# Designing a binder against a YoeB-family toxin

The target is a bacterial toxin of the Txe/YoeB family, the toxic half of a toxin-antitoxin pair, in which a partner protein normally keeps it in check. The chain modelled here may be a single domain of the full protein.

Target sequence: MEVAFTDDAKVDLNYWKDHNNPKIKERISQLILSIRQHPFKGIGKPEPLKHNLSGMWSRRIDSGNRLVYEVSKERITIHGLRGHYKKR

The site has two faces. One is a strand near the start of the toxin, E2 to T6, with D7 just after it and R75 and T77 on a neighbouring strand. The other is helical and runs from K10 through K17 and K23 to Q37. Nonpolar residues such as F5, L13, I28, I32 and L33 sit among many lysines and arginines, with acidic E2, D7 and E26 between them.

The binder is a 91-residue miniprotein. Its strand 6 lies along the toxin's first strand, and its C-terminal helix rests on the toxin's helices.

Starting binder sequence: MEPKVRLLKRKRIGKNIVIDIAEYITSKGKKYYGITISNKKKESIYIYVFDEKGELVAKALFERVSSSLWSLKINPKSPEQTAVVMMFLLP

Predicted structure:
């Protein structure tokens, strides 16, 4: 299964690079591995999203950060890796 | 133990190419070395991961594939190396 990143997700990847946090990088890496193996269950309290993000899912990185993704037949698309869904 | 990532060397070639060599030490003390070749103009990063014995254990390509998407393709020898590649994606 292919993994893709939106431009917004690319920006979030660069944020984590610039902040040099290996533990968060490892957490994100394990979340992506888990999503590839089991898109809808596993670590990080998988949760379906609603309204304008219906069809997307989230996983918890830590208290302040979520990983938001979309699953299709051939691809996982990561939409964000920083902050909360909808930027409350 | 705390995981560690450190840049060992960075070489710029012209305006668009950066080659990085980095070391990743896992929380269990296992070492990996990554070579990344970034091309700013093509918007691509090639990643090669070696273990401490010098064996190539994973390859990856991170590249723009459309106006809005970047694709990550990983050829790991094991599922564990998928996570290791991610540690080098952000040189």
């Amino acid at each position: 299964m292919e993994v893709a990143f939106t431009d917004d997700a690319k920006v979030d990847l660069n944020y984590w690079k610039d902040h040099n946090n290996p533990k968060i990088k490892e957490r994100i890496s394990q979340l992506i591995l888990s999503i590839r193996q089991h898109p809808f269950k596993g670590i990080g309290k998988p949760e379906p999203l609603k309204h304008n993000l219906s069809g997307m899912w989230s996983r918890r990185i830590d208290s302040g950060n979520r990983l938001v993704y979309e699953v299709s037949k051939e691809r996982i698309t990561i939409h964000g890796l920083r902050g909360h869904y909808k930027k409350r | 133990m705390e995981p560690k990532v450190r840049l060992l060397k960075r070489k710029r070639i012209g305006k668009n190419i950066v080659i990085d060599i980095a070391e990743y030490i896992t929380s269990k003390g296992k070492k990996y070395y990554g070579i990344t070749i970034s091309n700013k103009k093509k918007e691509s990063i090639y990643i090669y991961v070696f273990d401490e014995k010098g064996e190539l254990v994973a390859k990856a390509l991170f590249e723009r594939v459309s106006s809005s998407l970047w694709s990550l393709k990983i050829n790991p020898k094991s599922p564990e190396q998928t996570a290791v590649v991610m540690m080098f994606l952000l040189p």

Both the structures and the outcomes below come from computation; nobody has yet tested any of these effects at the bench. Each design carries one mutation and is compared with the reference, meaning the best design up to that point.

## Strand 6 and the strand 1 arginine

The first design changes a leucine in the middle of strand 6, L72E. Now, when it comes to L72E, binding to the target is predicted to get worse, so the starting design remains the reference. L72 pairs with the toxin's V3 through its backbone and rests its side chain against F5. E72 keeps the backbone pairing and forms a salt bridge with R36, but its contact with F5 is gone. The likely reason is that a charged group is a poor replacement for a nonpolar one beside a phenylalanine, and the new salt bridge doesn't make up for it.

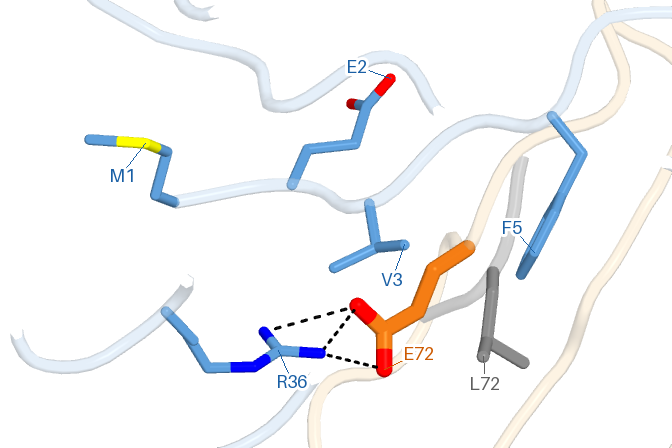
Close-up of L72E, with the old side chain in gray, the new one in orange and target residues including V3, F5 and R36 in blue. Here and below, any dashes link polar atoms that lie close in one sampled model; the discussion ignores those that don't recur across predictions.

The next design puts an aromatic residue at the same position, L72F. The L72F form of the binder is predicted to grip the target just as tightly as the reference, which is unchanged. F72 keeps both the backbone pairing with V3 and the contact with F5. The side chain is larger but still nonpolar, which probably explains why little changes.

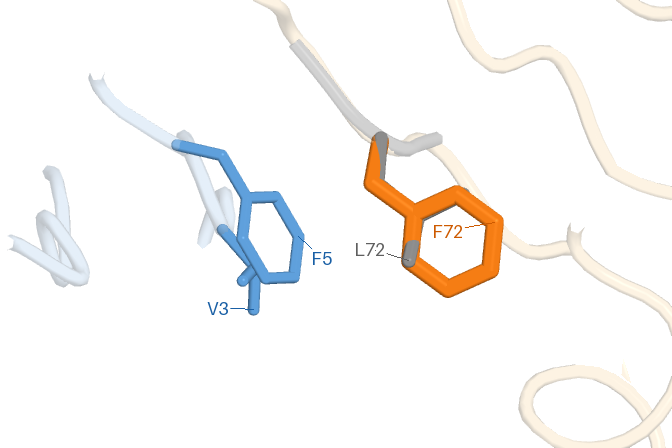
Close-up of L72F with the target's V3 and F5.

On strand 1, R10 sits close to the toxin's K17, and the mutation is R10Y. R10Y on the binder: predicted binding is flat against the reference, which stays in place. R10 brings one positive charge near another, an arrangement that should be mildly unfavorable. Y10 removes that charge but makes no lasting contact of its own. Losing the repulsion seems to be worth little here, perhaps because nothing replaces it.

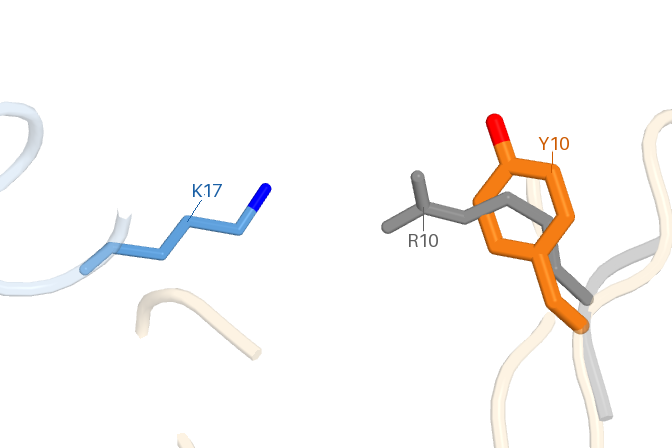
Close-up of R10Y with the target's K17.

Position 72 comes up again, this time with a polar but uncharged side chain, L72Q. With L72Q, binding to the target is predicted to get worse, and the reference is kept. Q72 holds on to the backbone pairing with V3 and the contact with F5, and it adds a hydrogen bond to R36. Meanwhile the binder's T82 loses its own hydrogen bond to R36, so that gain is partly an exchange. As with L72E, the inference is that a polar group beside F5 costs more than a bond to R36 returns.

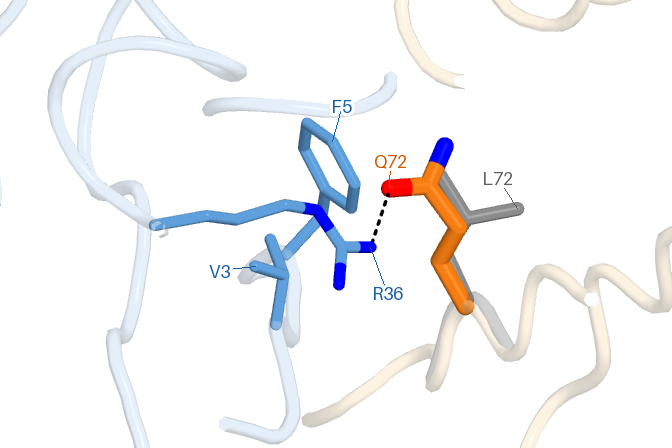
Close-up of L72Q with the target's V3, F5 and R36.

## The strand 2 tyrosine and the start of the helix

Y24, on strand 2, lies against the toxin's E26 and hydrogen-bonds to it. The mutation is Y24D. The Y24D form of the binder is predicted to grip the target less tightly, so it is not carried forward. D24 makes no lasting contact with the toxin. Nearby, E2 loses its salt bridge with K23, and P3 loses its contact with the same lysine. An acidic side chain facing E26 sets like charge against like, which probably contributes, along with the loss of the tyrosine's bulk.

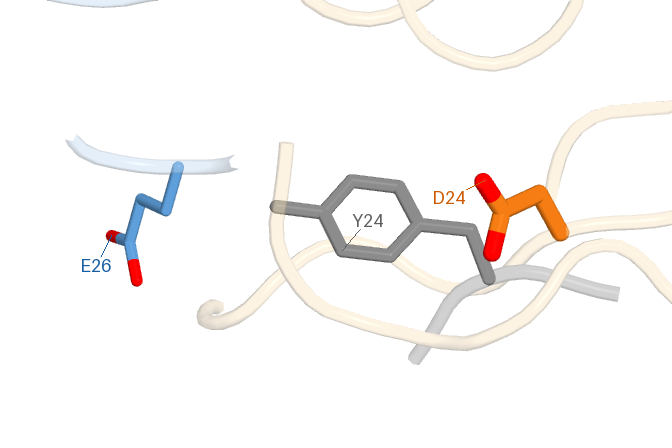
Close-up of Y24D with the target's E26.

T82 stands near the start of the binder's helix, touching L33 and R36 and hydrogen-bonding to R36. The mutation is T82A. T82A on the binder: predicted binding is level with the reference, which does not change. A82 has only slight contact with L33 and R36, the hydrogen bond is gone, and M86 loses its contact with I32. Since the prediction hardly moves, these contacts appear to contribute little.

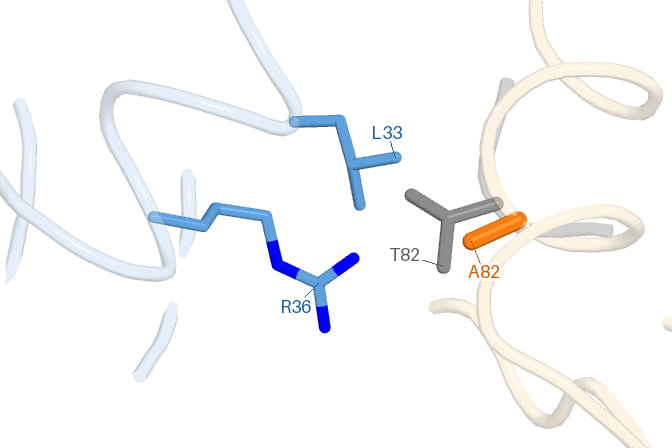
Close-up of T82A with the target's L33 and R36.

Next along the helix is A83, a small residue set against the toxin's S29. The mutation is A83F. When it comes to A83F, binding to the target is predicted to get far worse, and the reference stands. F83 actually touches more of the toxin, reaching E26 and Q30 as well as S29. Elsewhere, though, E2 loses both its salt bridge and its packing with K23, and P3 loses its contact with P22. A plausible reading is that the ring is too large for the space between the two helices, so contacts at the other end of the interface give way.

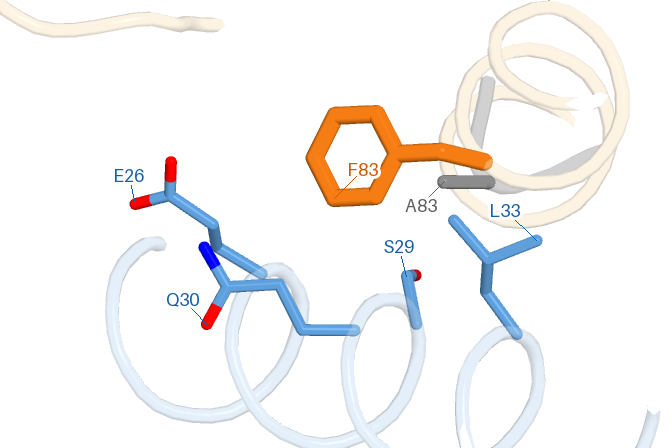
Close-up of A83F with the target's E26, S29, Q30 and L33.

Q81, also near the start of the helix, makes no lasting contact with the toxin. The mutation is Q81H. The Q81H form of the binder is predicted to grip the target more tightly, and it becomes the new reference. H81 makes no lasting contact either, and no other contact is recorded as changing. The contacts therefore don't explain this gain.

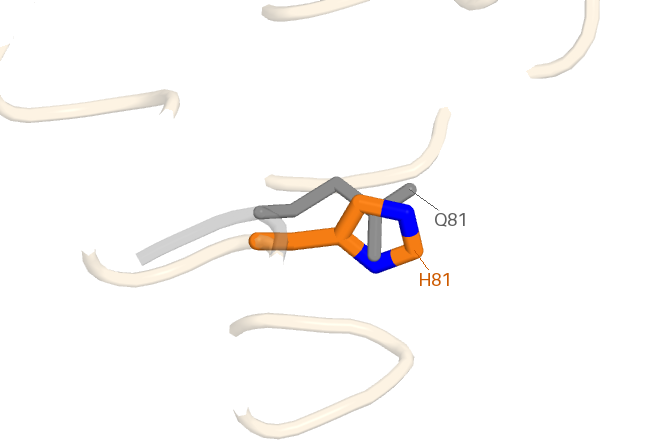
Close-up of Q81H, where no target residue is close enough to be drawn.

## The aromatic residues of the sheet

W70, on strand 6, pairs with the toxin's F5 through its backbone, while its side chain lies on K10 and hydrogen-bonds to D7. The mutation, made on the design carrying H81, is W70F. W70F on the binder: predicted binding is flat against the reference, which stays as it is. F70 keeps the backbone pairing and the contact with K10 but loses the hydrogen bond to D7. That bond seems to add little as long as an aromatic ring still covers K10.

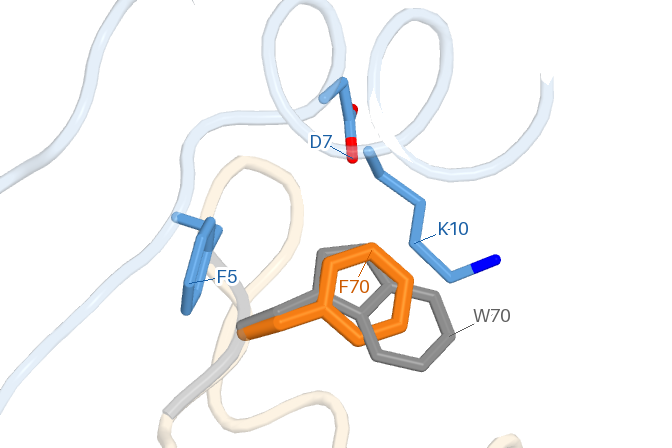
Close-up of W70F with the target's F5, D7 and K10.

On neighbouring strand 5, F62 covers F5, K10 and L13. The mutation is F62K. With F62K, binding to the target is predicted to get worse, so F62 remains. K62 has no lasting contact with the toxin. Y24 also loses its hold on E26, and although the side chain of S27 picks up a hydrogen bond to E26, its backbone gives one up. The simplest inference is that a positive charge suits neither the nonpolar F5 and L13 nor the neighbouring K10.

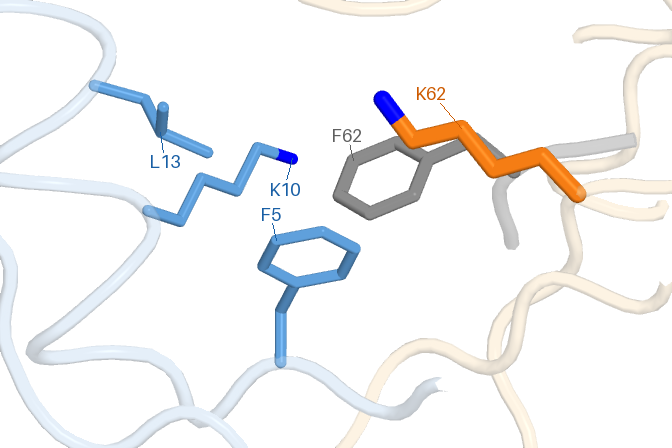
Close-up of F62K with the target's F5, K10 and L13.

## The C-terminal tail

The binder's last residue, P91, touches K17 and makes a backbone hydrogen bond to K25. The mutation is P91M. The P91M form of the binder is predicted to grip the target more tightly, and it becomes the reference, now carrying both H81 and M91. M91 itself has less contact than the proline had, with only a light touch on K17 and no hydrogen bond to K25. Elsewhere, S27 gains a hydrogen bond to E26 and M87 reaches S29, while Y24 no longer rests against E26. These small shifts may help, but they don't clearly account for the gain.

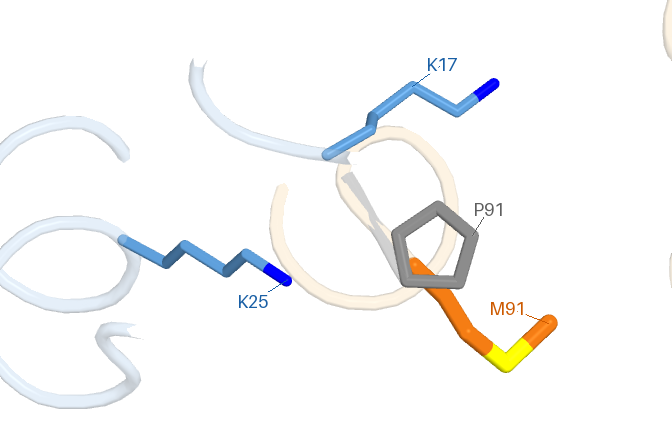
Close-up of P91M with the target's K17 and K25.

## Strand 6 and the face of the helix

L69, on strand 6, sits against the toxin's T6. The mutation is L69F. L69F on the binder: predicted binding matches the reference, which is retained. F69 keeps the contact with T6 and extends it to T77. The additional reach is modest, and threonines offer only a small nonpolar surface, which may be why it brings no predicted benefit.

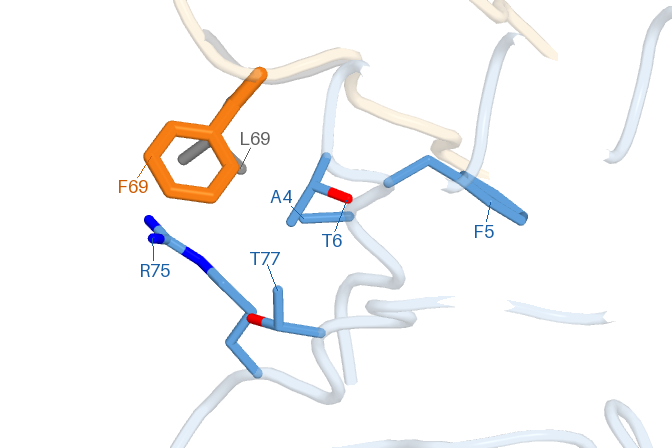
Close-up of L69F with target residues including T6 and T77.

M86, in the middle of the helix, covers S29 and I32. The mutation is M86V. With M86V, binding to the target is predicted to stay where it was, so M86 is kept. V86 is shorter but touches the same two residues. A compact nonpolar side chain seems to do the same job here.

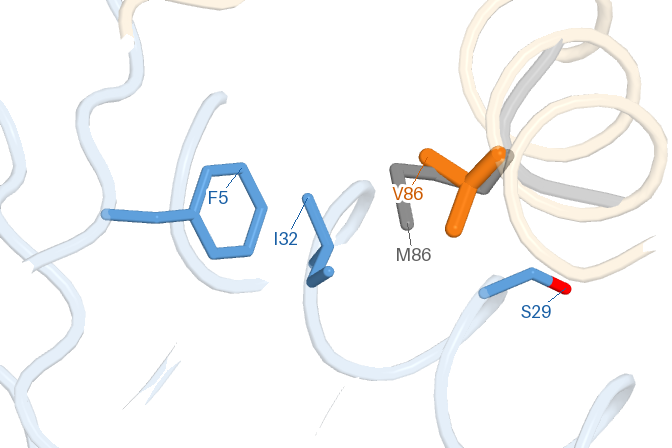
Close-up of M86V with the target's F5, S29 and I32.

Near the end of the helix, L90 nestles against L13, K25 and I28, and its backbone hydrogen-bonds to K25. The mutation is L90M. The L90M form of the binder is predicted to grip the target about as tightly as the reference, which does not change. M90 preserves every one of those contacts, and M86 additionally reaches F5. One nonpolar side chain has replaced another of similar size, which fits the level result.

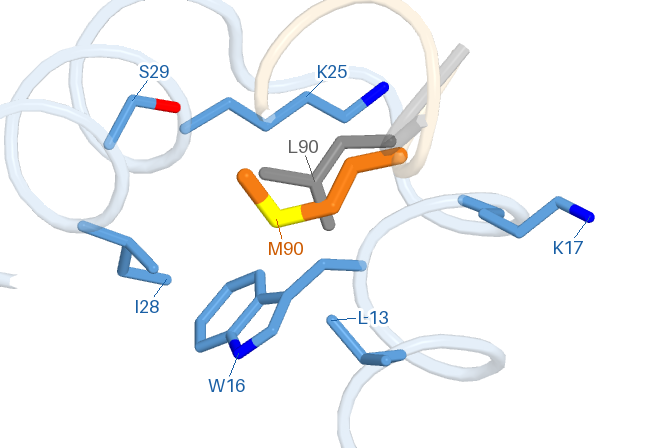
Close-up of L90M with target residues including L13, K25 and I28.

The same position is then given a small polar residue, L90S. L90S on the binder: predicted binding is down against the reference, and L90 stays. S90 keeps the backbone hydrogen bond to K25 but loses the side-chain contacts with L13, K25 and I28. M86 gains its contact with F5 here too, and that does not rescue the design. The likely cause is the lost nonpolar bulk, since L90M kept it and held level.

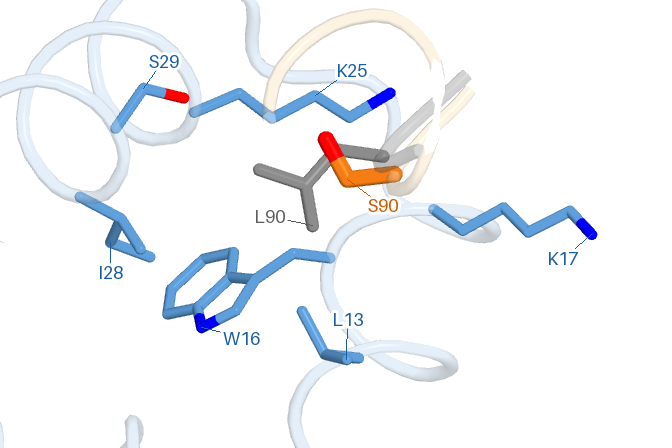
Close-up of L90S with target residues including L13, K25 and I28.

One turn earlier on the helix, M87 lies over K25, E26 and S29. The mutation is M87Q. When it comes to M87Q, binding to the target is predicted to stay about the same, and the reference is unchanged. Q87 replaces that packing with hydrogen bonds to the side of the toxin's helix: one to the backbone of K25, the others to E26 and S29. In the N-terminal loop, P3 loses its contacts with P22 and K23, and E2 moves from K23 to P22. The surroundings here are largely polar, so new hydrogen bonds probably offset what is lost.

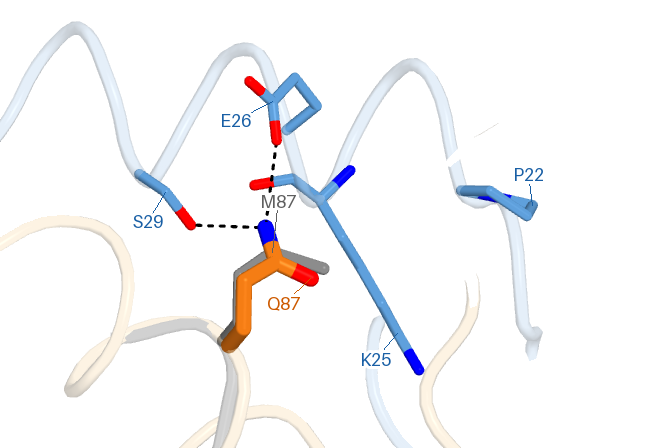
Close-up of M87Q with the target's P22, K25, E26 and S29.

## The tail and strand 6 once more

The last residue, now M91, is changed by M91Q. The M91Q form of the binder is predicted to grip the target just as tightly as the reference, which keeps M91. Q91 lightly touches K17 and K25, where M91 touched only K17. With so little contact either way, the nature of this side chain probably matters little.

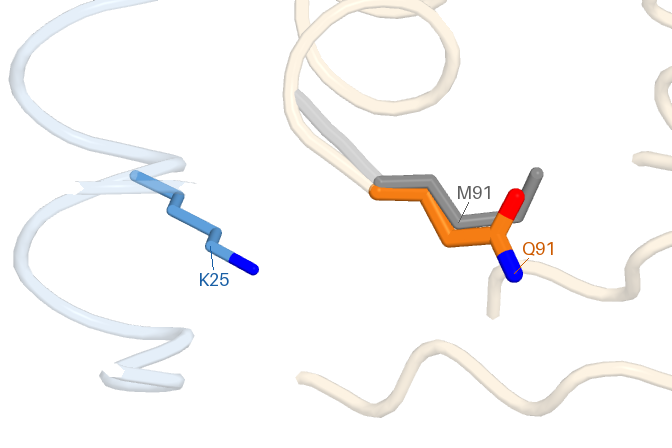
Close-up of M91Q with the target's K25.

Finally, S71 on strand 6 hydrogen-bonds to the toxin's E2, and the mutation is S71H. S71H on the binder: predicted binding is flat against the reference, so S71 stays. H71 keeps the hydrogen bond to E2 and adds contact with E2 and A4. The larger side chain fits, but the extra contact earns no predicted gain.

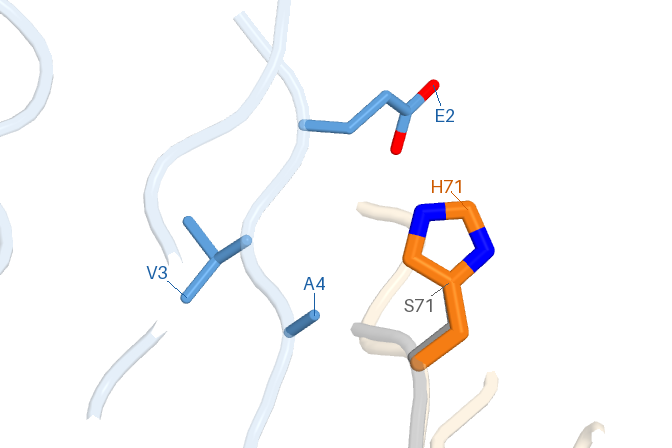
Close-up of S71H with the target's E2, V3 and A4.

## The final interface

The best design overall is the one carrying Q81H and P91M, and it is predicted to bind far better than the starting design. Its modelled interface is confident, with strand 6 paired to V3 and F5, R64 in a salt bridge with D7, and the helix set against L13, I28, S29, I32 and L33.

Final binder sequence: MEPKVRLLKRKRIGKNIVIDIAEYITSKGKKYYGITISNKKKESIYIYVFDEKGELVAKALFERVSSSLWSLKINPKSPEHTAVVMMFLLM

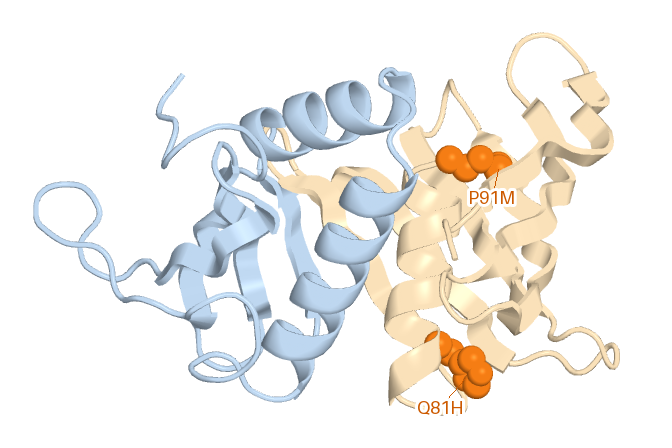
The whole final complex, with the target in pale blue, the binder in pale orange and the side chains that differ from the start as orange spheres.

## What this target wants from a binder

The predictions favor a nonpolar core on both faces of the site. Position 72, beside F5, needs a nonpolar side chain: leucine and phenylalanine rank alike, while glutamate and glutamine both fall behind despite reaching R36. Position 62, over F5, K10 and L13, favors phenylalanine over lysine. Position 90, against L13 and I28, needs nonpolar bulk, which leucine or methionine supplies and serine does not.

Other positions are more forgiving. Position 70 accepts tryptophan or phenylalanine, 69 leucine or phenylalanine, and 86 methionine or valine. Position 87 can be methionine or glutamine, 71 serine or histidine, and 82 threonine or alanine. At position 10, arginine and tyrosine rank about the same.

Two things are best avoided. One is a large ring at position 83, where the small alanine is strongly favored over phenylalanine even though the ring touches more of the toxin. The other is an acidic side chain at position 24, facing E26, where tyrosine does better.

The two predicted gains are the hardest to turn into rules. Histidine at 81 helps without touching the toxin. At 91, methionine ranks above proline and glutamine ranks level with methionine, so moving away from proline may matter more than which side chain replaces it. Both gains are useful starting points for further designs, but their causes remain open.